The target was the CipC protein.

Target sequence: MTHKHHQEASEHHAQVYAEDAKPHESTWTHELLGGAAAFEAMKLYEDKKNPGDSHALAKEILAGIAGTQIDKLFETKGLDFLDKEKAKHEAKQKAYAIYDEQHPGAI

Starting sequence of the 82-residue minibinder: MSLKERIKKAVKASIKMLGIDPKELKKEISKAAGGDEKNEMIFYAFYLIARLFHKAEERGYLTKRDEKQIKKLKKIVFELQN

The two are predicted to dock like this:
């Protein structure tokens, strides 16, 4: 169906942002963190944005939010077994994918 | 210095570092935020953080100036949200 990326990110977000979530080397991957941070970035942006904004501007703002969320996760969750820059890349790409999925004419 | 003045200074410095047209950016940010001053400041900060990282990515490394500026912008976002 439509919104595959949004649904995946929602599931990743629920796992990572659960109140008592604990990192685990076998299950916490760059993709999991990327999806979680991307979903959080979409929530933050959609909550504050006005309709009719520029798609190019929106994507840059989302990239900034997603990267910042990854920074926060690494600072608070003890993710030494992961590469922070890889996680930021995954978060950015996933946020773009979710955005494009919701705005199919913007590509 | 007030939070608002600190934000204006940090935004101006970042715009200069990136060579962005400040009038066009202000127009786009104001439209996206619907004129809400707090959301404008938040959007400016996140936009500029992303642009600084993207420029560093093209360059192949973060400069100390980039890191310092990104840190300032991140602190501003934290303060706006608390």

All structures and binding outcomes described here were predicted by computation, not measured.

## Mutant 1: F46W and K74Y

The first mutant combined F46W and K74Y. The binder's Phe46, in helix 3, had rested against the target's Ile61, Gly64, Ile65 and Thr68, while its Lys74, in helix 4, had formed a salt bridge with the target's Asp71. Carrying these edits, the binder was probably far weaker than the starting design, which remained the parent sequence.

The mutant could not be placed reliably on the target. Tryptophan may have been too bulky for the surface around Gly64, and tyrosine could not form the salt bridge, so either edit could have been responsible.

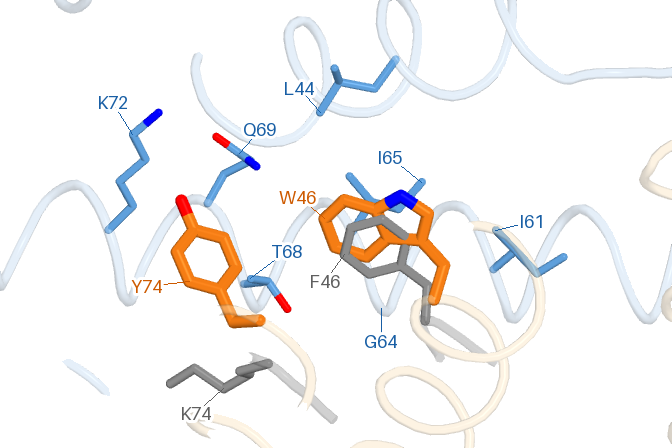
F46W and K74Y near the target's Ile61, Gly64, Ile65 and Thr68, with old side chains in gray, new ones in orange and target residues in blue. Only one of the repeated predictions is pictured each time, with dashes for its possible hydrogen bonds; the discussion ignores those that don't recur across predictions.

## Mutant 2: K31H and E57A

K31H replaced a helix 2 lysine whose backbone hydrogen-bonded to Asn50 in a target loop. E57A replaced a helix 3 glutamate that paired with the target's Lys92. In this binder, the edits reduced predicted binding, and neither was kept.

His31 retained the backbone bond and also reached the target's Gly52 and Asp53, but Ala57 made no lasting contact. The lost salt bridge plausibly outweighed anything gained at the loop.

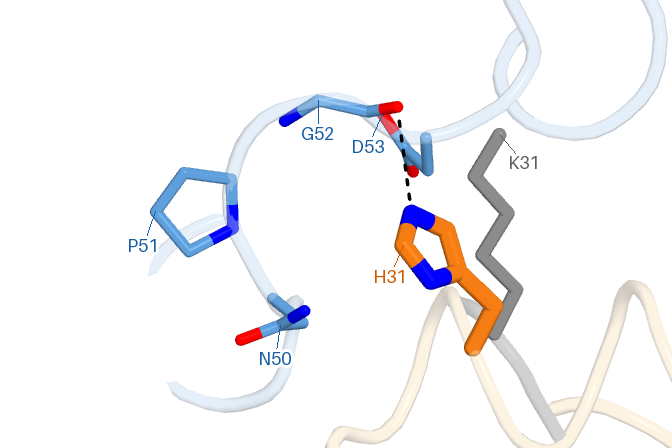
K31H beside the target's Asn50, Pro51, Gly52 and Asp53.

## Mutant 3: F43H and E57R

F43H and E57R both lay in helix 3. The binder's Phe43 had nestled among the target's Tyr45, Lys48, Lys49 and Ile61, and its Glu57 had supplied the salt bridge to Lys92. In terms of predicted binding, the pair was a large step backward from the parent sequence and was discarded.

No dependable binding arrangement emerged. Histidine is smaller and more polar than phenylalanine and probably suited its nonpolar surroundings less well, while arginine would have brought a positive charge toward the target's Lys92.

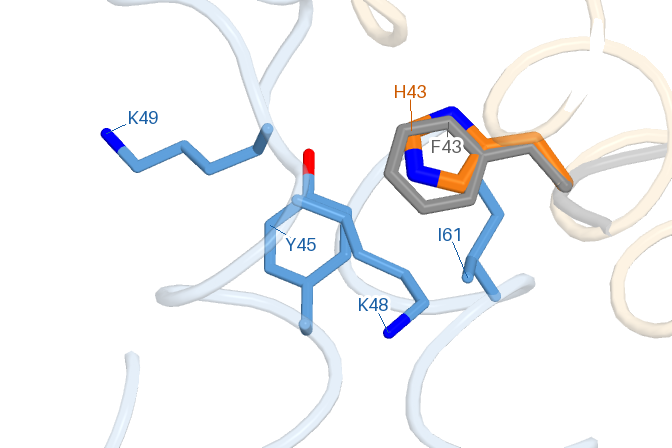
F43H, overlaid on the parent's pose, with the target's Tyr45, Lys48, Lys49 and Ile61.

## Mutant 4: H54N and K55R

H54N and K55R altered neighbors in helix 3. The binder's His54 had hydrogen-bonded to the target's Glu60, whereas its Lys55 had made no consistent contact. The edits left the binder a stronger one in the model, and this mutant became the parent sequence.

Asn54 hydrogen-bonded to both Glu60 and Lys92 of the target, while Arg55 stayed out of contact. An amide can donate and accept hydrogen bonds at once, which suits a site between an acid and a base. That was the likelier source of the gain, although neither edit was tested alone. The binder's Phe53 also came to lie against the target's Lys88, and its Glu57 bonded to His89, while its Ile42 lost contact with Lys48.

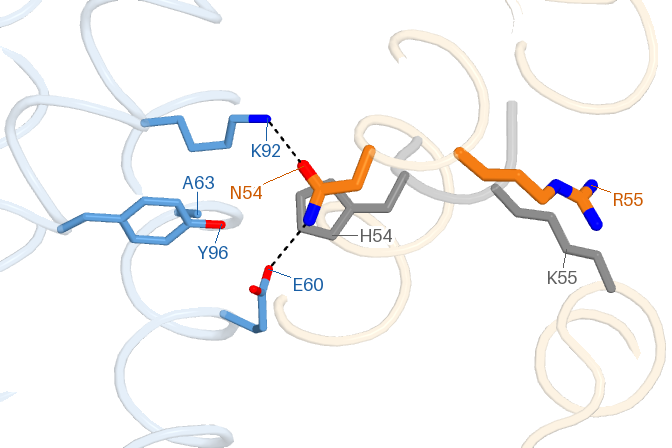
H54N and K55R with the target's Glu60, Ala63, Lys92 and Tyr96.

## Mutant 5: F43D and F46M

F43D and F46M replaced the helix 3 phenylalanines that had together covered the target from Tyr45 to Thr68, meeting at Ile61. Carrying both edits, the binder was probably much weaker than the parent sequence, which was retained.

The prediction gave no trustworthy complex. Burying aspartate against nonpolar atoms is costly, and flexible methionine lacks the flat face of a ring. The result suggested that this aromatic pair anchored the interface, without showing which member mattered more.

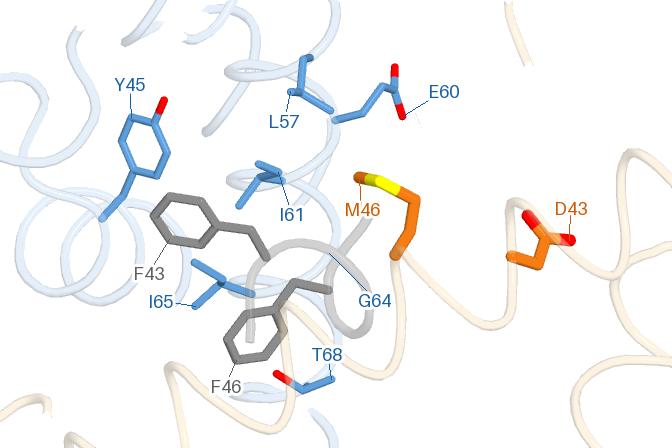
F43D and F46M with the target's Tyr45, Leu57, Ile61, Gly64, Ile65 and Thr68.

## Mutant 6: A32F

A32F enlarged a helix 2 alanine that had shared a backbone-to-backbone hydrogen bond with the target's Asn50. In this binder, the edit lowered predicted binding and was not carried forward.

Phe32 reached the target's Tyr45, Leu57, Ala58 and Ile61, but the backbone bond disappeared. Making room for the ring may have disturbed the close approach of helix 2 to the target loop, a cost that the added hydrophobic contact did not repay.

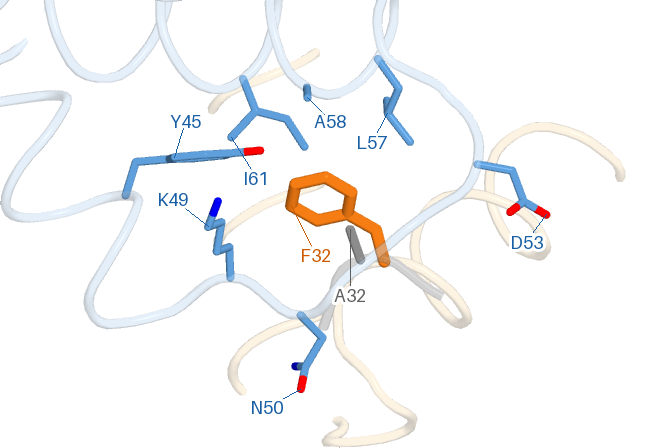
A32F among the target's Tyr45, Asn50, Leu57, Ala58 and Ile61.

## Mutant 7: L25V and K31L

L25V and K31L both fell in helix 2. The binder's Leu25 had only grazed the target's Leu57, and its Lys31 had bonded to Asn50 through the backbone. For predicted binding, the pair was a major setback relative to the parent sequence and was dropped.

The mutant's position on the target was uncertain, and the old contacts did not explain so large an effect. Valine favors helices less than leucine does, so a less stable helix 2 was one possibility.

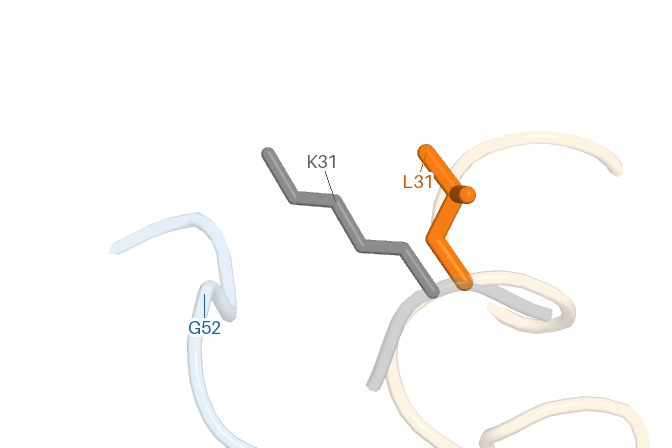
K31L near the target's Gly52.

## Mutant 8: I49Q

I49Q changed a helix 3 isoleucine that had brushed the target's Gly64 and Thr68. The edit made the binder a stronger one by prediction, and it joined H54N and K55R in the parent sequence.

Gln49 made only slight contact with the target's Thr68, and the binder's Leu62 settled against Glu85. These small changes did not clearly account for the gain. A polar, helix-friendly side chain may simply have suited the rim of the interface better than a branched hydrophobic one.

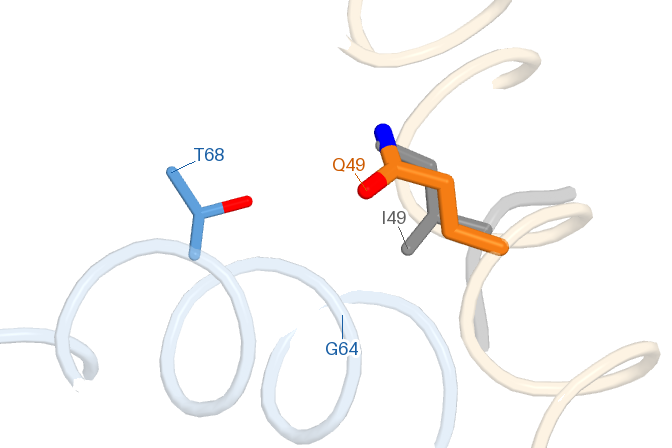
I49Q beside the target's Gly64 and Thr68.

## Mutant 9: N54D and E57Y

N54D and E57Y altered the polar cluster on helix 3. In the parent sequence, Asn54 had hydrogen-bonded to the target's Glu60, Lys92 and Tyr96, and Glu57 had engaged His89 and Lys92. With these edits, the binder was probably far weaker, so the parent sequence stood.

Asp54 formed a salt bridge with the target's Lys92, but it placed a negative charge beside Glu60 and lost the bonds to Glu60 and Tyr96. Tyr57 merely leaned on His89. Charge repulsion and the dismantled hydrogen bonds probably both contributed.

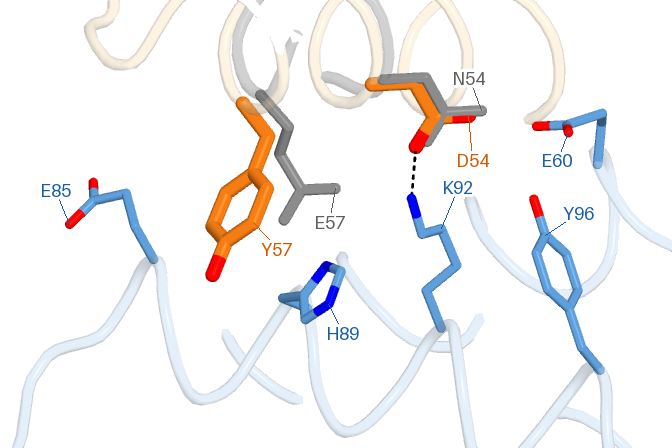
N54D and E57Y with the target's Glu60, His89, Lys92 and Tyr96.

## Mutant 10: K31E and N54D

This mutant paired K31E with N54D. The binder's Lys31 had contacted the target loop at Asn50 and Gly52, and its Asn54 had linked Glu60, Lys92 and Tyr96. In this binder, the edits sharply reduced predicted binding and were set aside.

Glu31 kept only a glancing contact with the target's Asn50. Asp54 again paired with Lys92 while sitting close to the like-charged Glu60. Both mutants containing Asp54 fared badly, suggesting that the site preferred a neutral amide, though each carried a second edit.

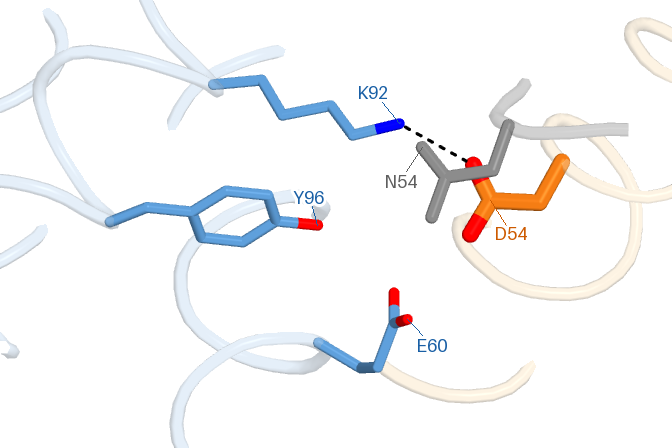
N54D with the target's Glu60, Lys92 and Tyr96.

## Mutant 11: F46Y

F46Y added a hydroxyl group to the helix 3 ring that lay over the target's Ile61, Gly64, Ile65 and Thr68. In terms of predicted binding, it was neither a clear gain nor a clear loss, and the parent sequence kept Phe46.

Tyr46 touched the same target residues. Glycine has no side chain and leaves a flat patch on a helix, so a six-membered ring was apparently what suited this site, with or without the hydroxyl.

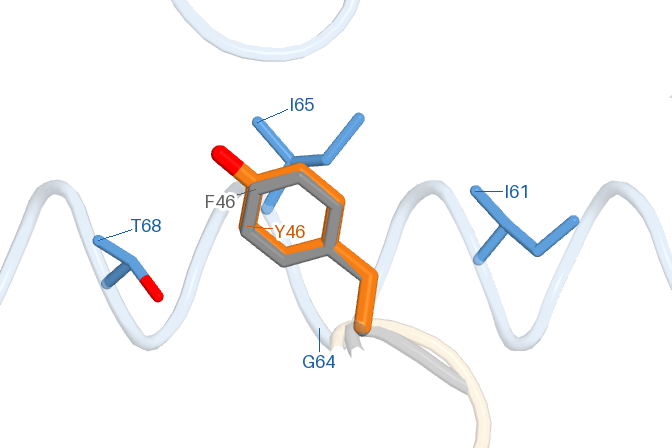
F46Y over the target's Ile61, Gly64, Ile65 and Thr68.

## Mutant 12: I29Y and R51N

I29Y replaced a helix 2 isoleucine that had pressed against the target's Leu57. R51N replaced a helix 3 arginine in light contact with the target's Glu60. The edits left the binder a much weaker one in the model and were not adopted.

The binder shifted to a different pose, with Tyr29 making no persistent contact and Asn51 just reaching the target's Thr68. Tyrosine may have been too large for the space beside Leu57, although removing a positive charge near Glu60 could also have mattered.

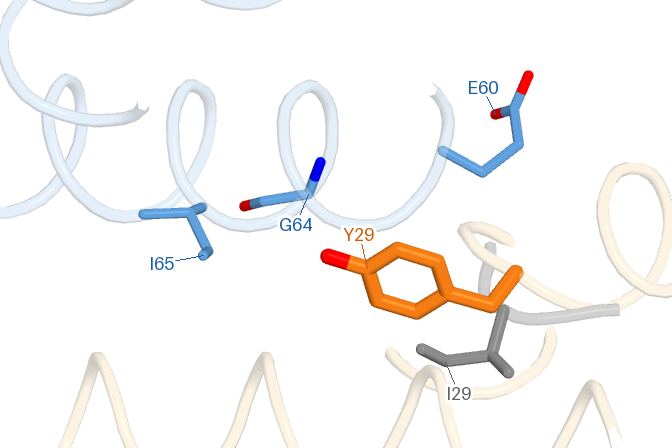
I29Y, with the parent binder overlaid on the mutant's pose, near the target's Glu60, Gly64 and Ile65.

## Mutant 13: F53Y

F53Y modified a helix 3 phenylalanine that had lain against the target's Lys88. Carrying it, the binder was probably no different in strength from the parent sequence, which went forward unchanged.

Tyr53 hydrogen-bonded to the target's Lys88, but the binder's Leu62 lost contact with Glu85, and its Lys74 drew near the like-charged Lys88. Such shifts may have offset the new bond, which would in any case have competed with water.

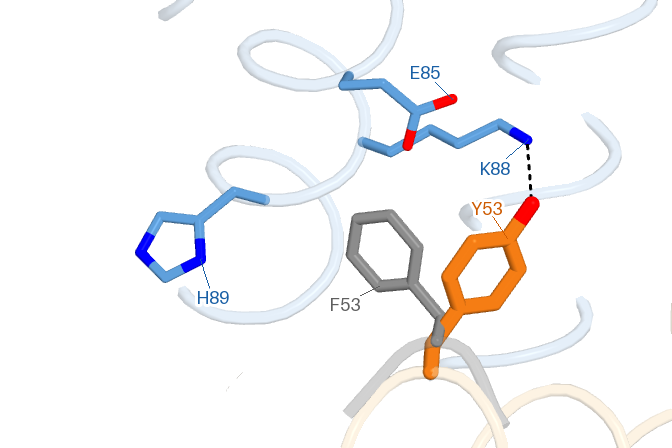
F53Y with the target's Glu85, Lys88 and His89.

## Mutant 14: A45G and F53R

A45G and F53R both lay in helix 3. The binder's Ala45 had made no regular contact with the target, and its Phe53 had rested on Lys88. In this binder, the edits boosted predicted binding, and both entered the parent sequence.

Arg53 formed a salt bridge with the target's Glu85 and still lay along Lys88, despite their like charges. Its length probably let it preserve that packing while reaching an acid that neither aromatic residue could pair with. Gly45 remained out of contact, but its contribution could not be separated. Elsewhere, the binder's Asn39 bonded to the backbone of the target's Lys48.

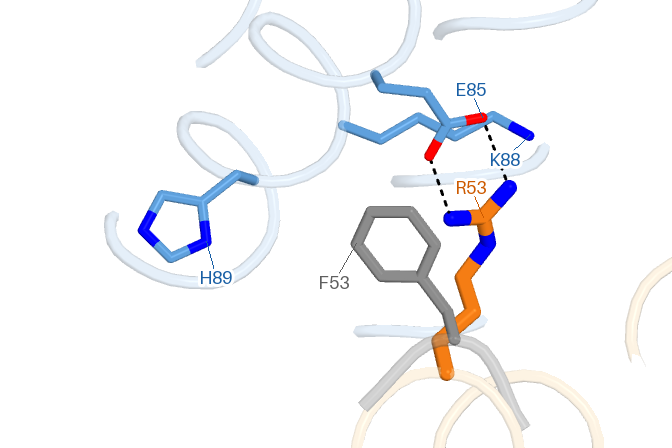
F53R with the target's Glu85, Lys88 and His89.

## Mutant 15: Y47L and Q49S

Y47L and Q49S shortened side chains in helix 3. The binder's Tyr47 had covered the target's Leu57 and Glu60, and its Gln49 had skimmed Thr68. For predicted binding, the pair was a long step backward from the parent sequence and was rejected.

Leu47 contacted the target's Leu57, Glu60 and Ile61, while Ser49 no longer reached the target. The binder's Ile29 lost Leu57 and its Phe46 lost Ile61, although its Arg51 gained a salt bridge to Glu60. The tyrosine ring may have held the neighboring hydrophobic residues in place, and serine may also have weakened the helix.

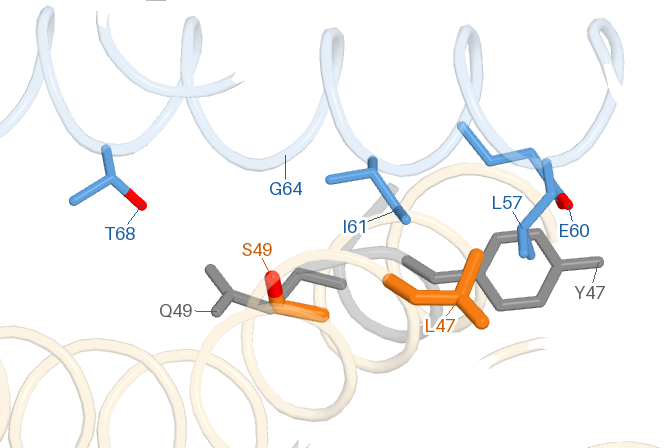
Y47L and Q49S with the target's Leu57, Glu60, Ile61, Gly64 and Thr68.

## Mutant 16: A32E and Y47G

A32E changed the helix 2 alanine whose backbone bonded to the target's Asn50, and Y47G removed the helix 3 ring that lay over Leu57 and Glu60. The edits left the binder far weaker by prediction, and the parent sequence was retained.

No credible pose was found. Glycine would have left a cavity and loosened helix 3. Glutamate, like phenylalanine before it, may have been too large for position 32, and it would have brought a charge toward a largely nonpolar patch.

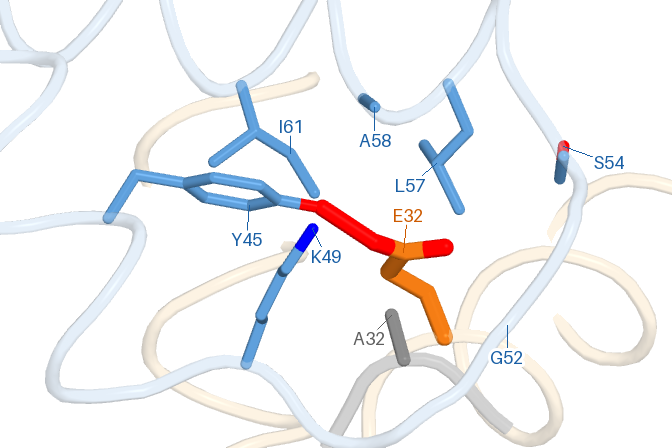
A32E with the target's Tyr45, Lys49, Leu57, Ala58 and Ile61.

## What the predictions favored

The best design overall was mutant 14, which carried A45G, I49Q, F53R, H54N and K55R. It was predicted to bind far better than the starting design, and its interface was modelled with confidence.

Its sequence was: MSLKERIKKAVKASIKMLGIDPKELKKEISKAAGGDEKNEMIFYGFYLQARLRNRAEERGYLTKRDEKQIKKLKKIVFELQN

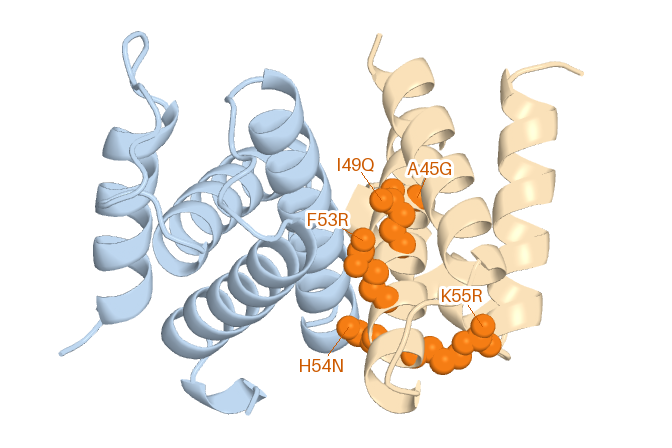
The whole final complex, with the target in pale blue, the binder in pale orange and side chains that differ from the start as orange spheres.

The predictions favored an aromatic center on the binder's helix 3: Phe43 against the target's Tyr45, Lys48, Lys49 and Ile61, phenylalanine or tyrosine at position 46 over Gly64, and Tyr47 over Leu57 and Glu60. On helix 2, they favored a compact hydrophobic Ile29 against the target's Leu57, with Lys31 and a small Ala32 holding the loop at Asn50 and Gly52.

Around this center, the preferred side chains were polar and matched to their partners. The binder's Asn54 linked the target's Glu60, Lys92 and Tyr96, its Glu57 engaged His89 and Lys92, its Arg53 paired with Glu85, and its Lys74 paired with Asp71. Glutamine was preferred to isoleucine at the rim position 49.

The predictions disfavored bulk at binder position 32. On the less direct evidence of paired edits, they also argued against a large ring at 29 or 46, small or polar replacements at 43 and 47, an acid at 54 beside the target's Glu60, and loss of the acid at 57 facing Lys92.